# Mutational analysis of a nanobody against a cyanobacterial SET domain protein

The target was a SET domain-containing protein-lysine N-methyltransferase from Cyanobacteriota, possibly a single domain of a longer protein. The site lay mainly in the helices and connecting loops near its C-terminus.

Target sequence: MLQVQQTADGKGKRLTTTMPIPRDTAFHLIRQYRPATEKTYTSVQIDIDHSIEEFYLAHLNHSCEPNVIIDTTKLELRAIRDIAPGEDLTFFYPSTEWQMTQPFQCLCGATDCIGTVSGARDLPLNVLGEYFINQHIGAMAMEHLLGAQQLKTPIAV

Starting nanobody (VHH): QVQLQESGGGLVQPGGSLRLSCAASGRTISDSFMSWFRQAPGKEREFVAVAFGKRGNRFYADSVQGRFTVSRDDAKNTVYLQMNSLKPEDTAVYYCAISEGSTITEPPDYWGQGTQVTVSS

Modelled complex:
Amino acid sequence: MLQVQQTADGKGKRLTTTMPIPRDTAFHLIRQYRPATEKTYTSVQIDIDHSIEEFYLAHLNHSCEPNVIIDTTKLELRAIRDIAPGEDLTFFYPSTEWQMTQPFQCLCGATDCIGTVSGARDLPLNVLGEYFINQHIGAMAMEHLLGAQQLKTPIAV
Amino acid sequence: QVQLQESGGGLVQPGGSLRLSCAASGRTISDSFMSWFRQAPGKEREFVAVAFGKRGNRFYADSVQGRFTVSRDDAKNTVYLQMNSLKPEDTAVYYCAISEGSTITEPPDYWGQGTQVTVSS
Repeated sequence: MLQVQQTADGKGKRLTTTMPIPRDTAFHLIRQYRPATEKTYTSVQIDIDHSIEEFYLAHLNHSCEPNVIIDTTKLELRAIRDIAPGEDLTFFYPSTEWQMTQPFQCLCGATDCIGTVSGARDLPLNVLGEYFINQHIGAMAMEHLLGAQQLKTPIAV
Repeated sequence: QVQLQESGGGLVQPGGSLRLSCAASGRTISDSFMSWFRQAPGKEREFVAVAFGKRGNRFYADSVQGRFTVSRDDAKNTVYLQMNSLKPEDTAVYYCAISEGSTITEPPDYWGQGTQVTVSS
């Protein structure tokens, strides 16, 4: 079902499907993975402290209009729209990555493009709110928010 | 000027349920981040739940995951915390808080007065 193909410019890889994938389908279970001892451009963060390397995840590219989510709680890929055979499979990198070691400029050109892809830490909450985000990203966001609140005077009524 | 009015607290038996409400005035909650915190006697205030964004993002502390549900009613400018399967350790003053267009690094801007929840046989 899943294929790794070269990008049109020959400089990278992309993940595609040979079969149509209906919206809301969990189409890949992430079972054959290894811990990443350090973050790499192919690793995927799955909780506050851990990242993994997995063959198919390594070829999922970023999109500001993704068609896939990585669900790190269930360890699966799920389609968020109908996907035709041959379409690129993409996800929103900040939905798993808190802070990336190798940020890059997104070239999609969309009006709502986030520009720099550097992880969730660098995005405003209203931008994050337009996307699915994983539990560890939400937890890390809330820990930062709570830490900042503790530096301010507690509210009296 | 933002005001938050909490309600729905009370005394309940273990295993019971309560629904907390937080009505906001002076600001539309659909553009904001609504959080629930709690503070038990002698303990630090802790995060409970948050709802934010337009995609139904909701996050919970581990201690309440699967038992509590946060939701929003934008027409009533109100956020709710449905608390099921309550345990004595859920006993605390529960606070709602709102963050105005905040970045992830900024604290909540406004807090409610709190509502007492007591879970006791």

Both chains were numbered sequentially, with no antibody numbering scheme. All structures and binding changes were computed, not measured, with each variant judged by its predicted interface. Mutations were made in the current lead, initially the starting nanobody, which could not be placed reliably on the target.

## CDR3 and CDR1

The first mutation was P to A at position 107 in CDR3, where the uncertain pose left the proline without assignable contacts. Relative to the starting design, the predicted interaction was neither stronger nor weaker, and the mutation was not kept. A107 only grazed target A148 and Q149, probably too little contact to matter.

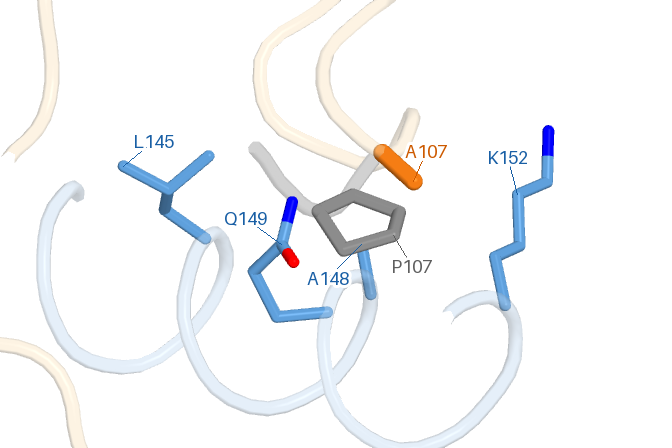
P to A at position 107, with the old side chain in gray, the new one in orange and target L145, A148, Q149 and K152 in blue. The close-ups each come from a single predicted structure, whose polar contacts are dashed; a bond that most other predictions lack is treated as absent in the text.

The next variant combined T to D at position 103 with P to S at position 107, both CDR3 sites without known contacts. Binding was predicted to be weakened, and the pair was discarded. The pose remained uncertain, so neither a structural cause nor a responsible mutation could be identified.

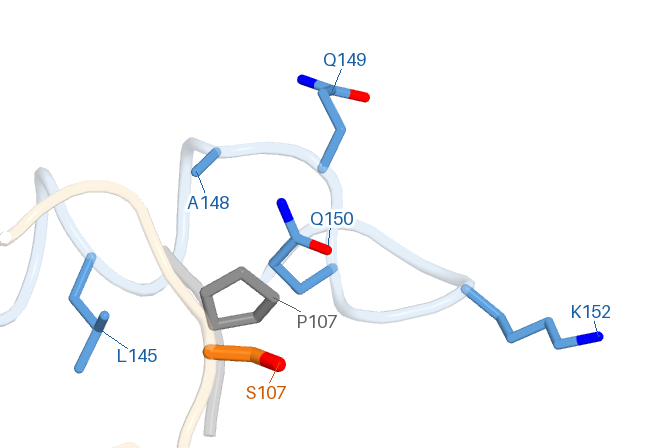
P to S at position 107, with target L145, A148, Q149, Q150 and K152.

In CDR1, F to N at position 33 put a small polar amide in place of an aromatic ring whose partners were likewise undefined. The prediction suggested no real difference in affinity. This variant also lacked a dependable pose and was set aside.

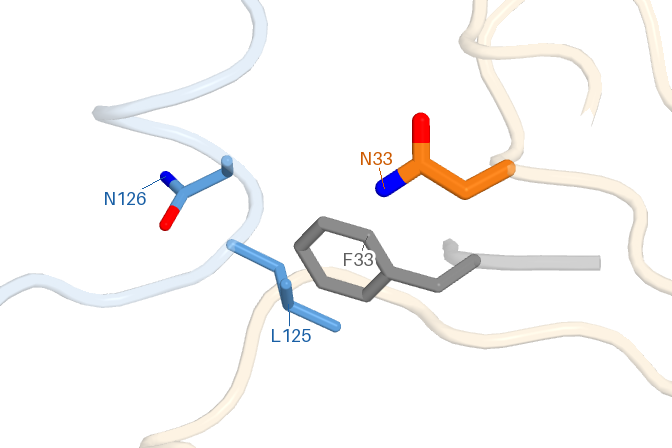
F to N at position 33, with target L125 and N126.

The mutation P to I at position 108 replaced another CDR3 proline with no assignable contacts. Predicted affinity went up, and the variant became the current lead. The nanobody now had a defined pose, in which I108 rested against target L145 and Q149 and its backbone hydrogen-bonded to Q149. Isoleucine offers a larger hydrophobic side chain and frees the backbone from the proline ring, and either change may have helped CDR3 settle against the helix.

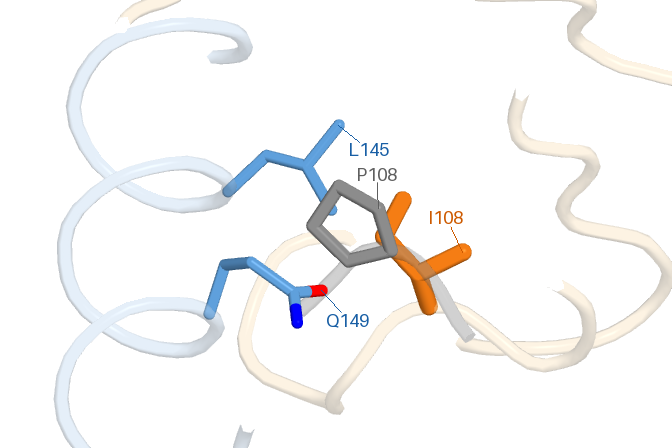
P to I at position 108, with target L145 and Q149.

The following variant carried S to A at position 102, where the serine shared a backbone-to-backbone hydrogen bond with target L125. The substitution was neutral with respect to predicted affinity and was not retained. A102 made the same bond, which needs no hydroxyl group, although binder F52 lost contact with target I133.

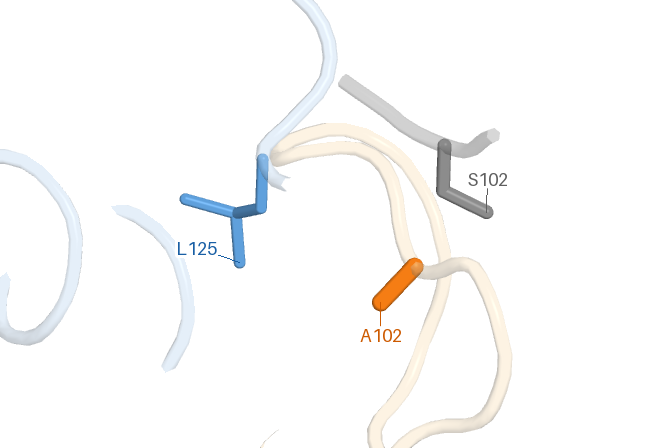
S to A at position 102, with target L125.

F to I at position 33 was then paired with G to Q at position 101. F33 had lain against target L125, and G101 had only brushed N126. Together the mutations made the modelled interaction neither stronger nor weaker, and the lead stood. I33 kept the L125 contact and Q101 pressed against N126. Elsewhere in CDR3, T103 met target P124 and the T105 backbone hydrogen-bonded to K152, so added contacts did not guarantee a predicted gain.

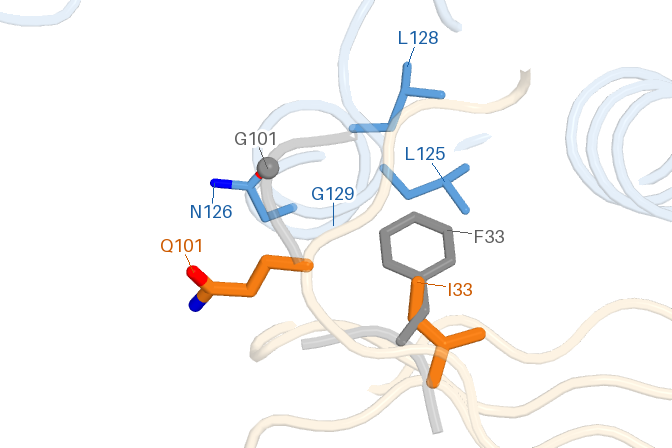
F to I at position 33 and G to Q at position 101, with target L125, N126, L128 and G129.

The mutation I to K at position 104 introduced a charge where the isoleucine sat among target W98, L125, L128, A141 and H144, a largely hydrophobic group. Computed binding was essentially unchanged, and I104 was kept. The lysine lay instead against target D122 and L123 and hydrogen-bonded to the D122 backbone, while binder F33 gained contact with N126. The new interactions may have offset the lost hydrophobic packing.

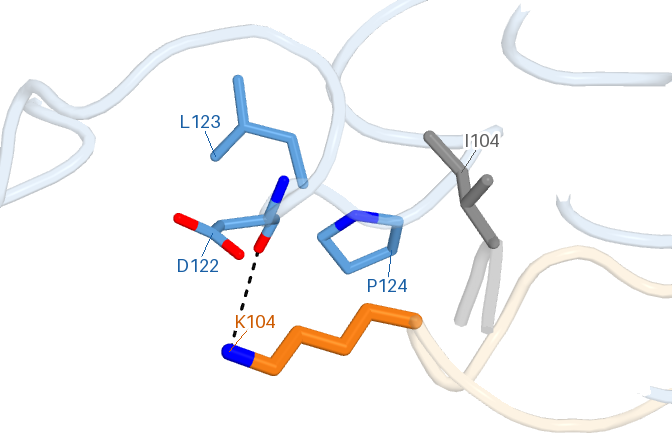
I to K at position 104, with target D122, L123 and P124 and the old binder superposed on the new pose.

## CDR2 and the bases of the other loops

In CDR2, G to S at position 53 was combined with F to M at position 59. G53 had lightly touched target G129, while F59 lay against Q135 and G138. The prediction pointed to a loss in affinity, and both mutations were dropped. The variant could no longer be positioned reliably. Loss of the flat ring at position 59 was one possible cause, but the two effects could not be separated.

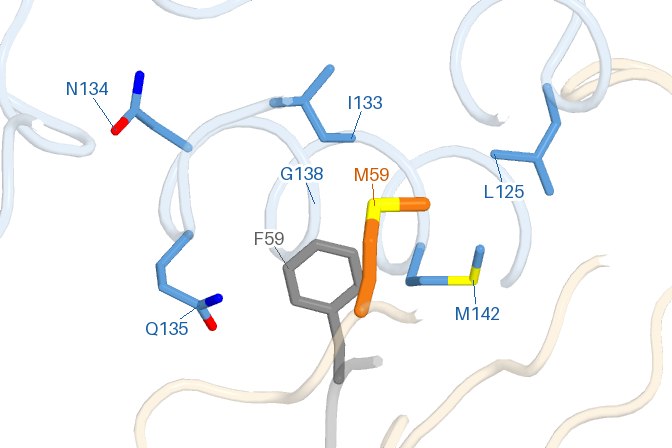
F to M at position 59, with target L125, I133, N134, Q135, G138 and M142.

At the end of CDR1, S to R at position 35 replaced a residue with no consistent target contact. Predicted affinity fell sharply, and the serine was retained. No reliable pose remained to explain the result, although a long, charged side chain may have crowded the nanobody's binding face.

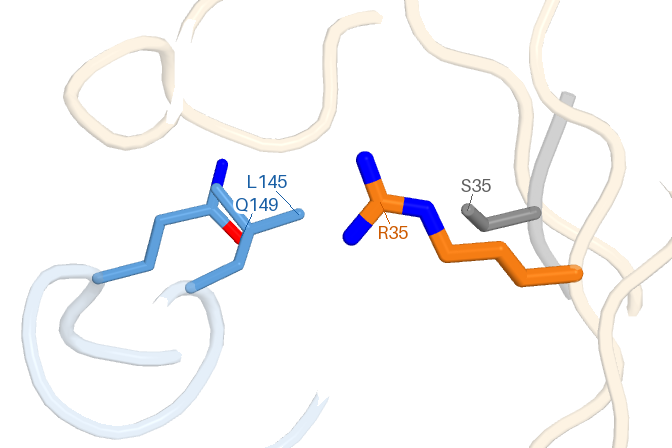
S to R at position 35, with target L145 and Q149.

At the base of CDR3, S to R at position 99 replaced a residue in marginal contact with target L125 and L145. This substitution had no appreciable effect on predicted affinity and was not adopted. R99 packed against both leucines, presumably through its aliphatic stem, but any benefit may have been cancelled by placing a charge beside them.

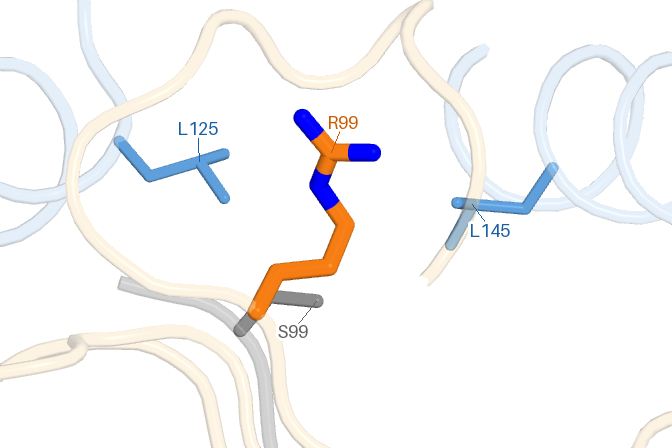
S to R at position 99, with target L125 and L145.

The mutation F to M at position 52 removed a CDR2 ring that rested on target L128, G129 and I133. The modelled interaction was about as strong as that of the current lead, which was kept. M52 only skimmed L125, L128 and G129, and binder K54 lost its backbone hydrogen bond with G129. New hydrogen bonds from the backbones of binder F47 and Y60, to target E143 and Q135 respectively, may have compensated.

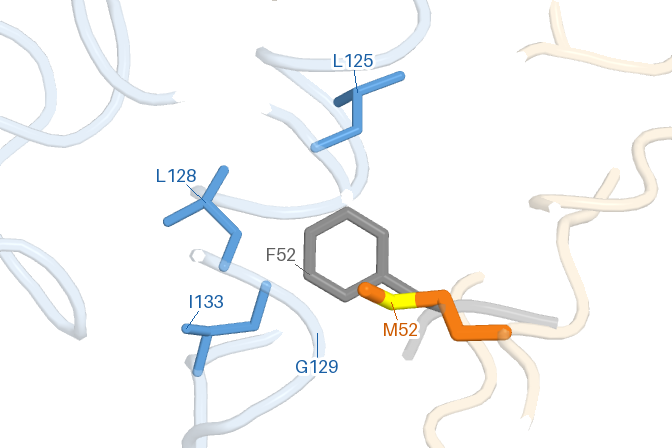
F to M at position 52, with target L125, L128, G129 and I133.

## CDR2 and the segment from L125 to Q135

The next variant carried G to W at position 53, where the glycine had made only glancing contact with target G129. Predicted binding was greatly improved, and this variant became the current lead. W53 lay against target N126, while binder F52 left L128 and the backbone bond between K54 and target G129 was lost. The broad indole probably covered helix surface that glycine could not reach, and removing a glycine may also have stiffened the loop.

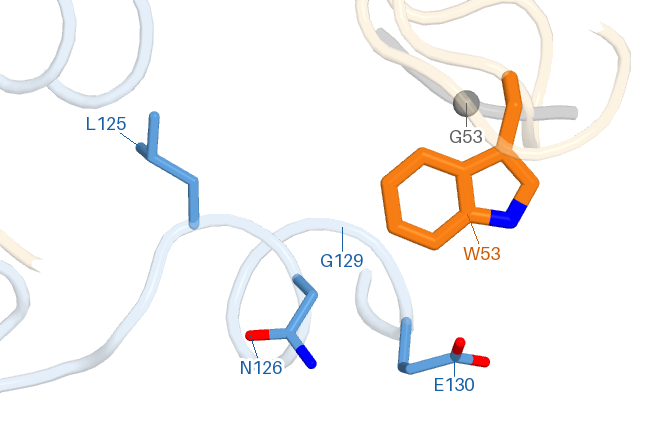
G to W at position 53, with target L125, N126, G129 and E130 and the old binder superposed on the new pose.

In this lead, F52 contacted target G129 and I133, and the mutation tested was F to L at position 52. The prediction indicated a large loss in affinity, so F52 stayed. L52 kept only a faint contact with G129 and did not reach I133. Because methionine had been tolerated before W53 was introduced, the dependence on phenylalanine may have been specific to the newer arrangement of CDR2.

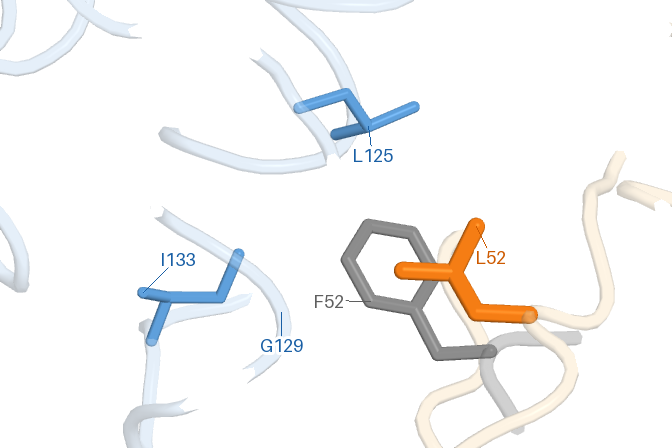
F to L at position 52, with target L125, G129 and I133.

The mutation R to L at position 58 replaced a CDR2 arginine that only brushed target Q135. Predicted affinity went down steeply, and the variant was rejected. L58 touched Q135 just as lightly, and binder F47 lost contact with target A139. These small changes did not explain the size of the effect.

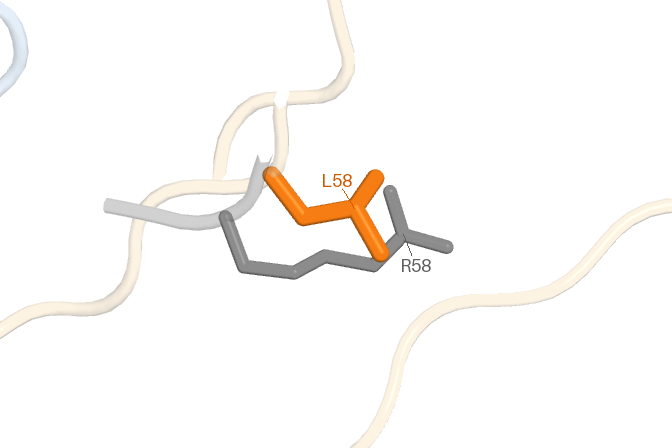
R to L at position 58, with no target residue close enough to be drawn.

F to H at position 52 put a smaller, more polar ring in place of the one contacting target G129 and I133. The substitution greatly reduced predicted affinity and was discarded. H52 still lay on G129 but missed I133, while binder W111 gained contact with target L146. Like the leucine result, this suggested that the W53 lead needed a large, flat, nonpolar side chain here.

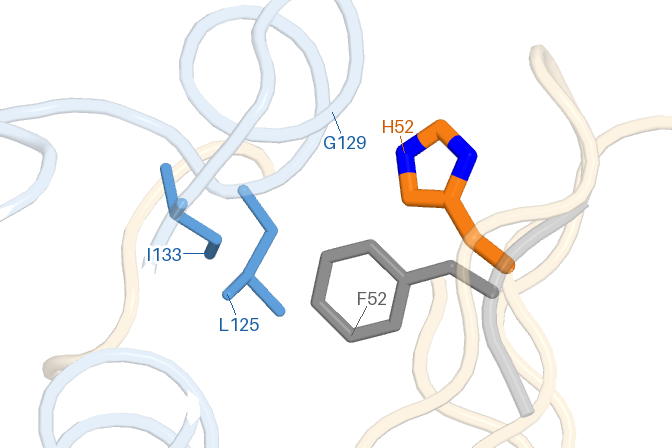
F to H at position 52, with target L125, G129 and I133.

## The three loops along the helical surface

F to I at position 33 was next examined alone, in a lead where F33 contacted target L125 and N126. The mutation made the predicted interaction stronger and was carried forward. I33 touched only L125, but binder F52 now also reached that leucine and G101 formed a backbone-to-backbone hydrogen bond with it. Framework R45 met target I155, while I104 lost H144. The smaller hydrophobic residue may have let the loops close around L125. Its earlier neutral result came with Q101 and without W53, so either difference could have mattered.

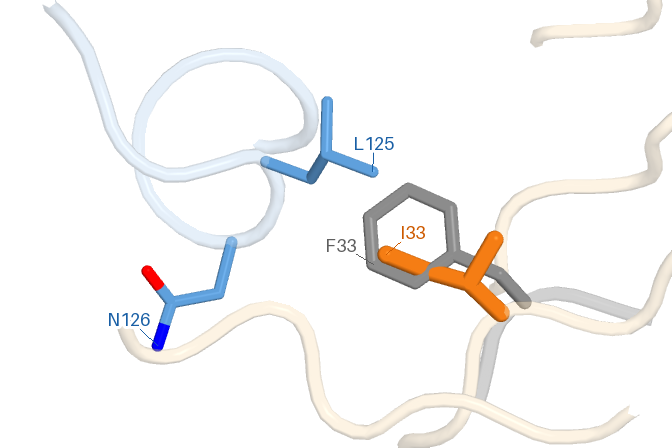
F to I at position 33, with target L125 and N126.

In CDR3, S to V at position 99 was combined with T to D at position 103. In the current lead, S99 had no persistent contact and T103 grazed target P124. Computed binding improved, and the double mutant became the lead. V99 lightly touched target L125, M142 and L145, whereas D103 had no steady partner. Binder I104 gained contacts with H144 and L145 and a backbone hydrogen bond to Q149, while framework F37, R45 and F47 lost contact with M142, I155 and A139, respectively. A small nonpolar residue plausibly suited the surroundings of position 99, but neither mutation was tested alone and neither could be credited.

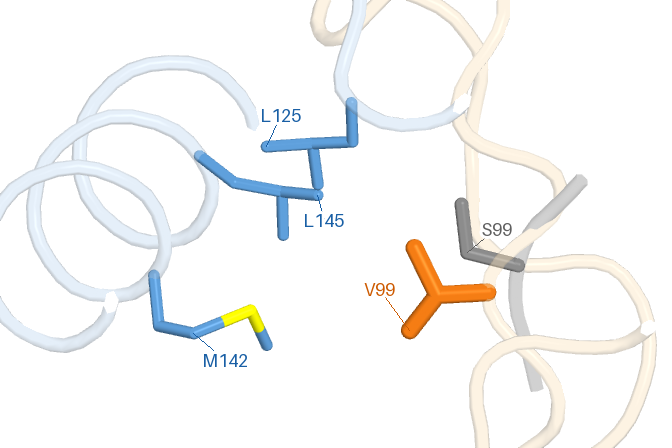
S to V at position 99, with target L125, M142 and L145.

The mutation F to E at position 59 placed an acid where the CDR2 ring lay across target I133, N134, Q135 and G138. The prediction pointed to a severe loss in affinity, and F59 was retained. E59 still contacted I133 and G138 and hydrogen-bonded to the Q135 backbone. Binder F47 gained interactions with A139 and E143, and F52 with I133. However, W53 left G129, and the backbone bonds from G101 to L125 and from I104 to Q149 disappeared. Exchanging a broad ring for a charge probably cost packing and shifted the whole interface.

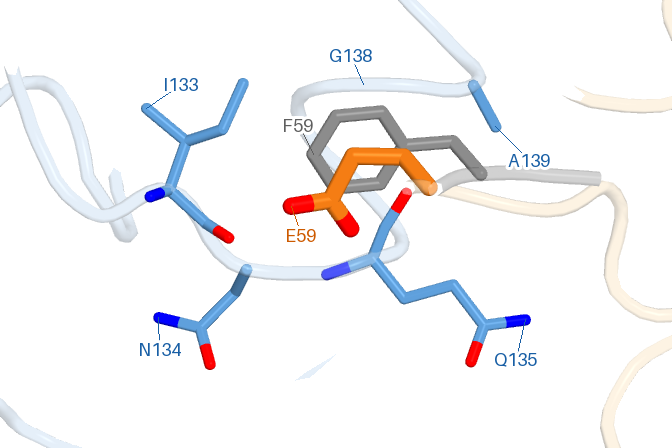
F to E at position 59, with target I133, N134, Q135, G138 and A139.

## The complex and the requirements of the site

The best design overall carried I33, W53, V99, D103 and I108. It had a confidently modelled interface and was predicted to bind far better than the starting nanobody.

Final sequence: QVQLQESGGGLVQPGGSLRLSCAASGRTISDSIMSWFRQAPGKEREFVAVAFWKRGNRFYADSVQGRFTVSRDDAKNTVYLQMNSLKPEDTAVYYCAIVEGSDITEPIDYWGQGTQVTVSS

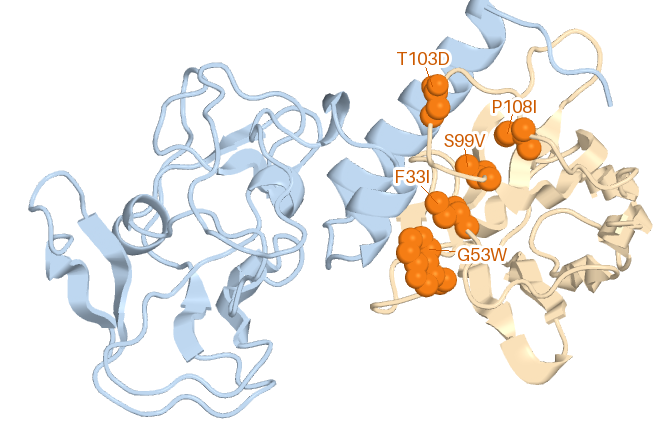
The whole final complex, with the target in pale blue, the binder in pale orange and the side chains that differ from the start as orange spheres.

The predictions favored hydrophobic coverage of target L125 and L145. Binder I33, F52 and I104 converged on L125, and I104 also reached H144, L145 and A148, although lysine had been tolerated there in an earlier lead. The backbone of G101 bonded to L125 and N126, and those of I104 and E106 to Q149. Isoleucine was preferred to proline at position 108 despite having no direct contact in the final model, and V99 and D103 were supported only as a pair.

In CDR2, the predictions favored large aromatic residues beside the target's exposed glycines: F52 and W53 over G129, and F59 over G138. Polar partners lined this patch, with binder K54 forming a salt bridge to E130, and R55 and N57 bonding to the target backbone between E130 and I133. Framework F37 and F47, with V50 of CDR2, covered M142, E143 and L146, although none of these binder residues was varied.

The predictions disfavored arginine at position 35, glutamate at 59 and, in the W53 background, leucine at 58 and leucine or histidine at 52. Overall, they favored a binder with compact hydrophobic side chains around L125, broad rings over the glycines and charged groups at the edge of the interface.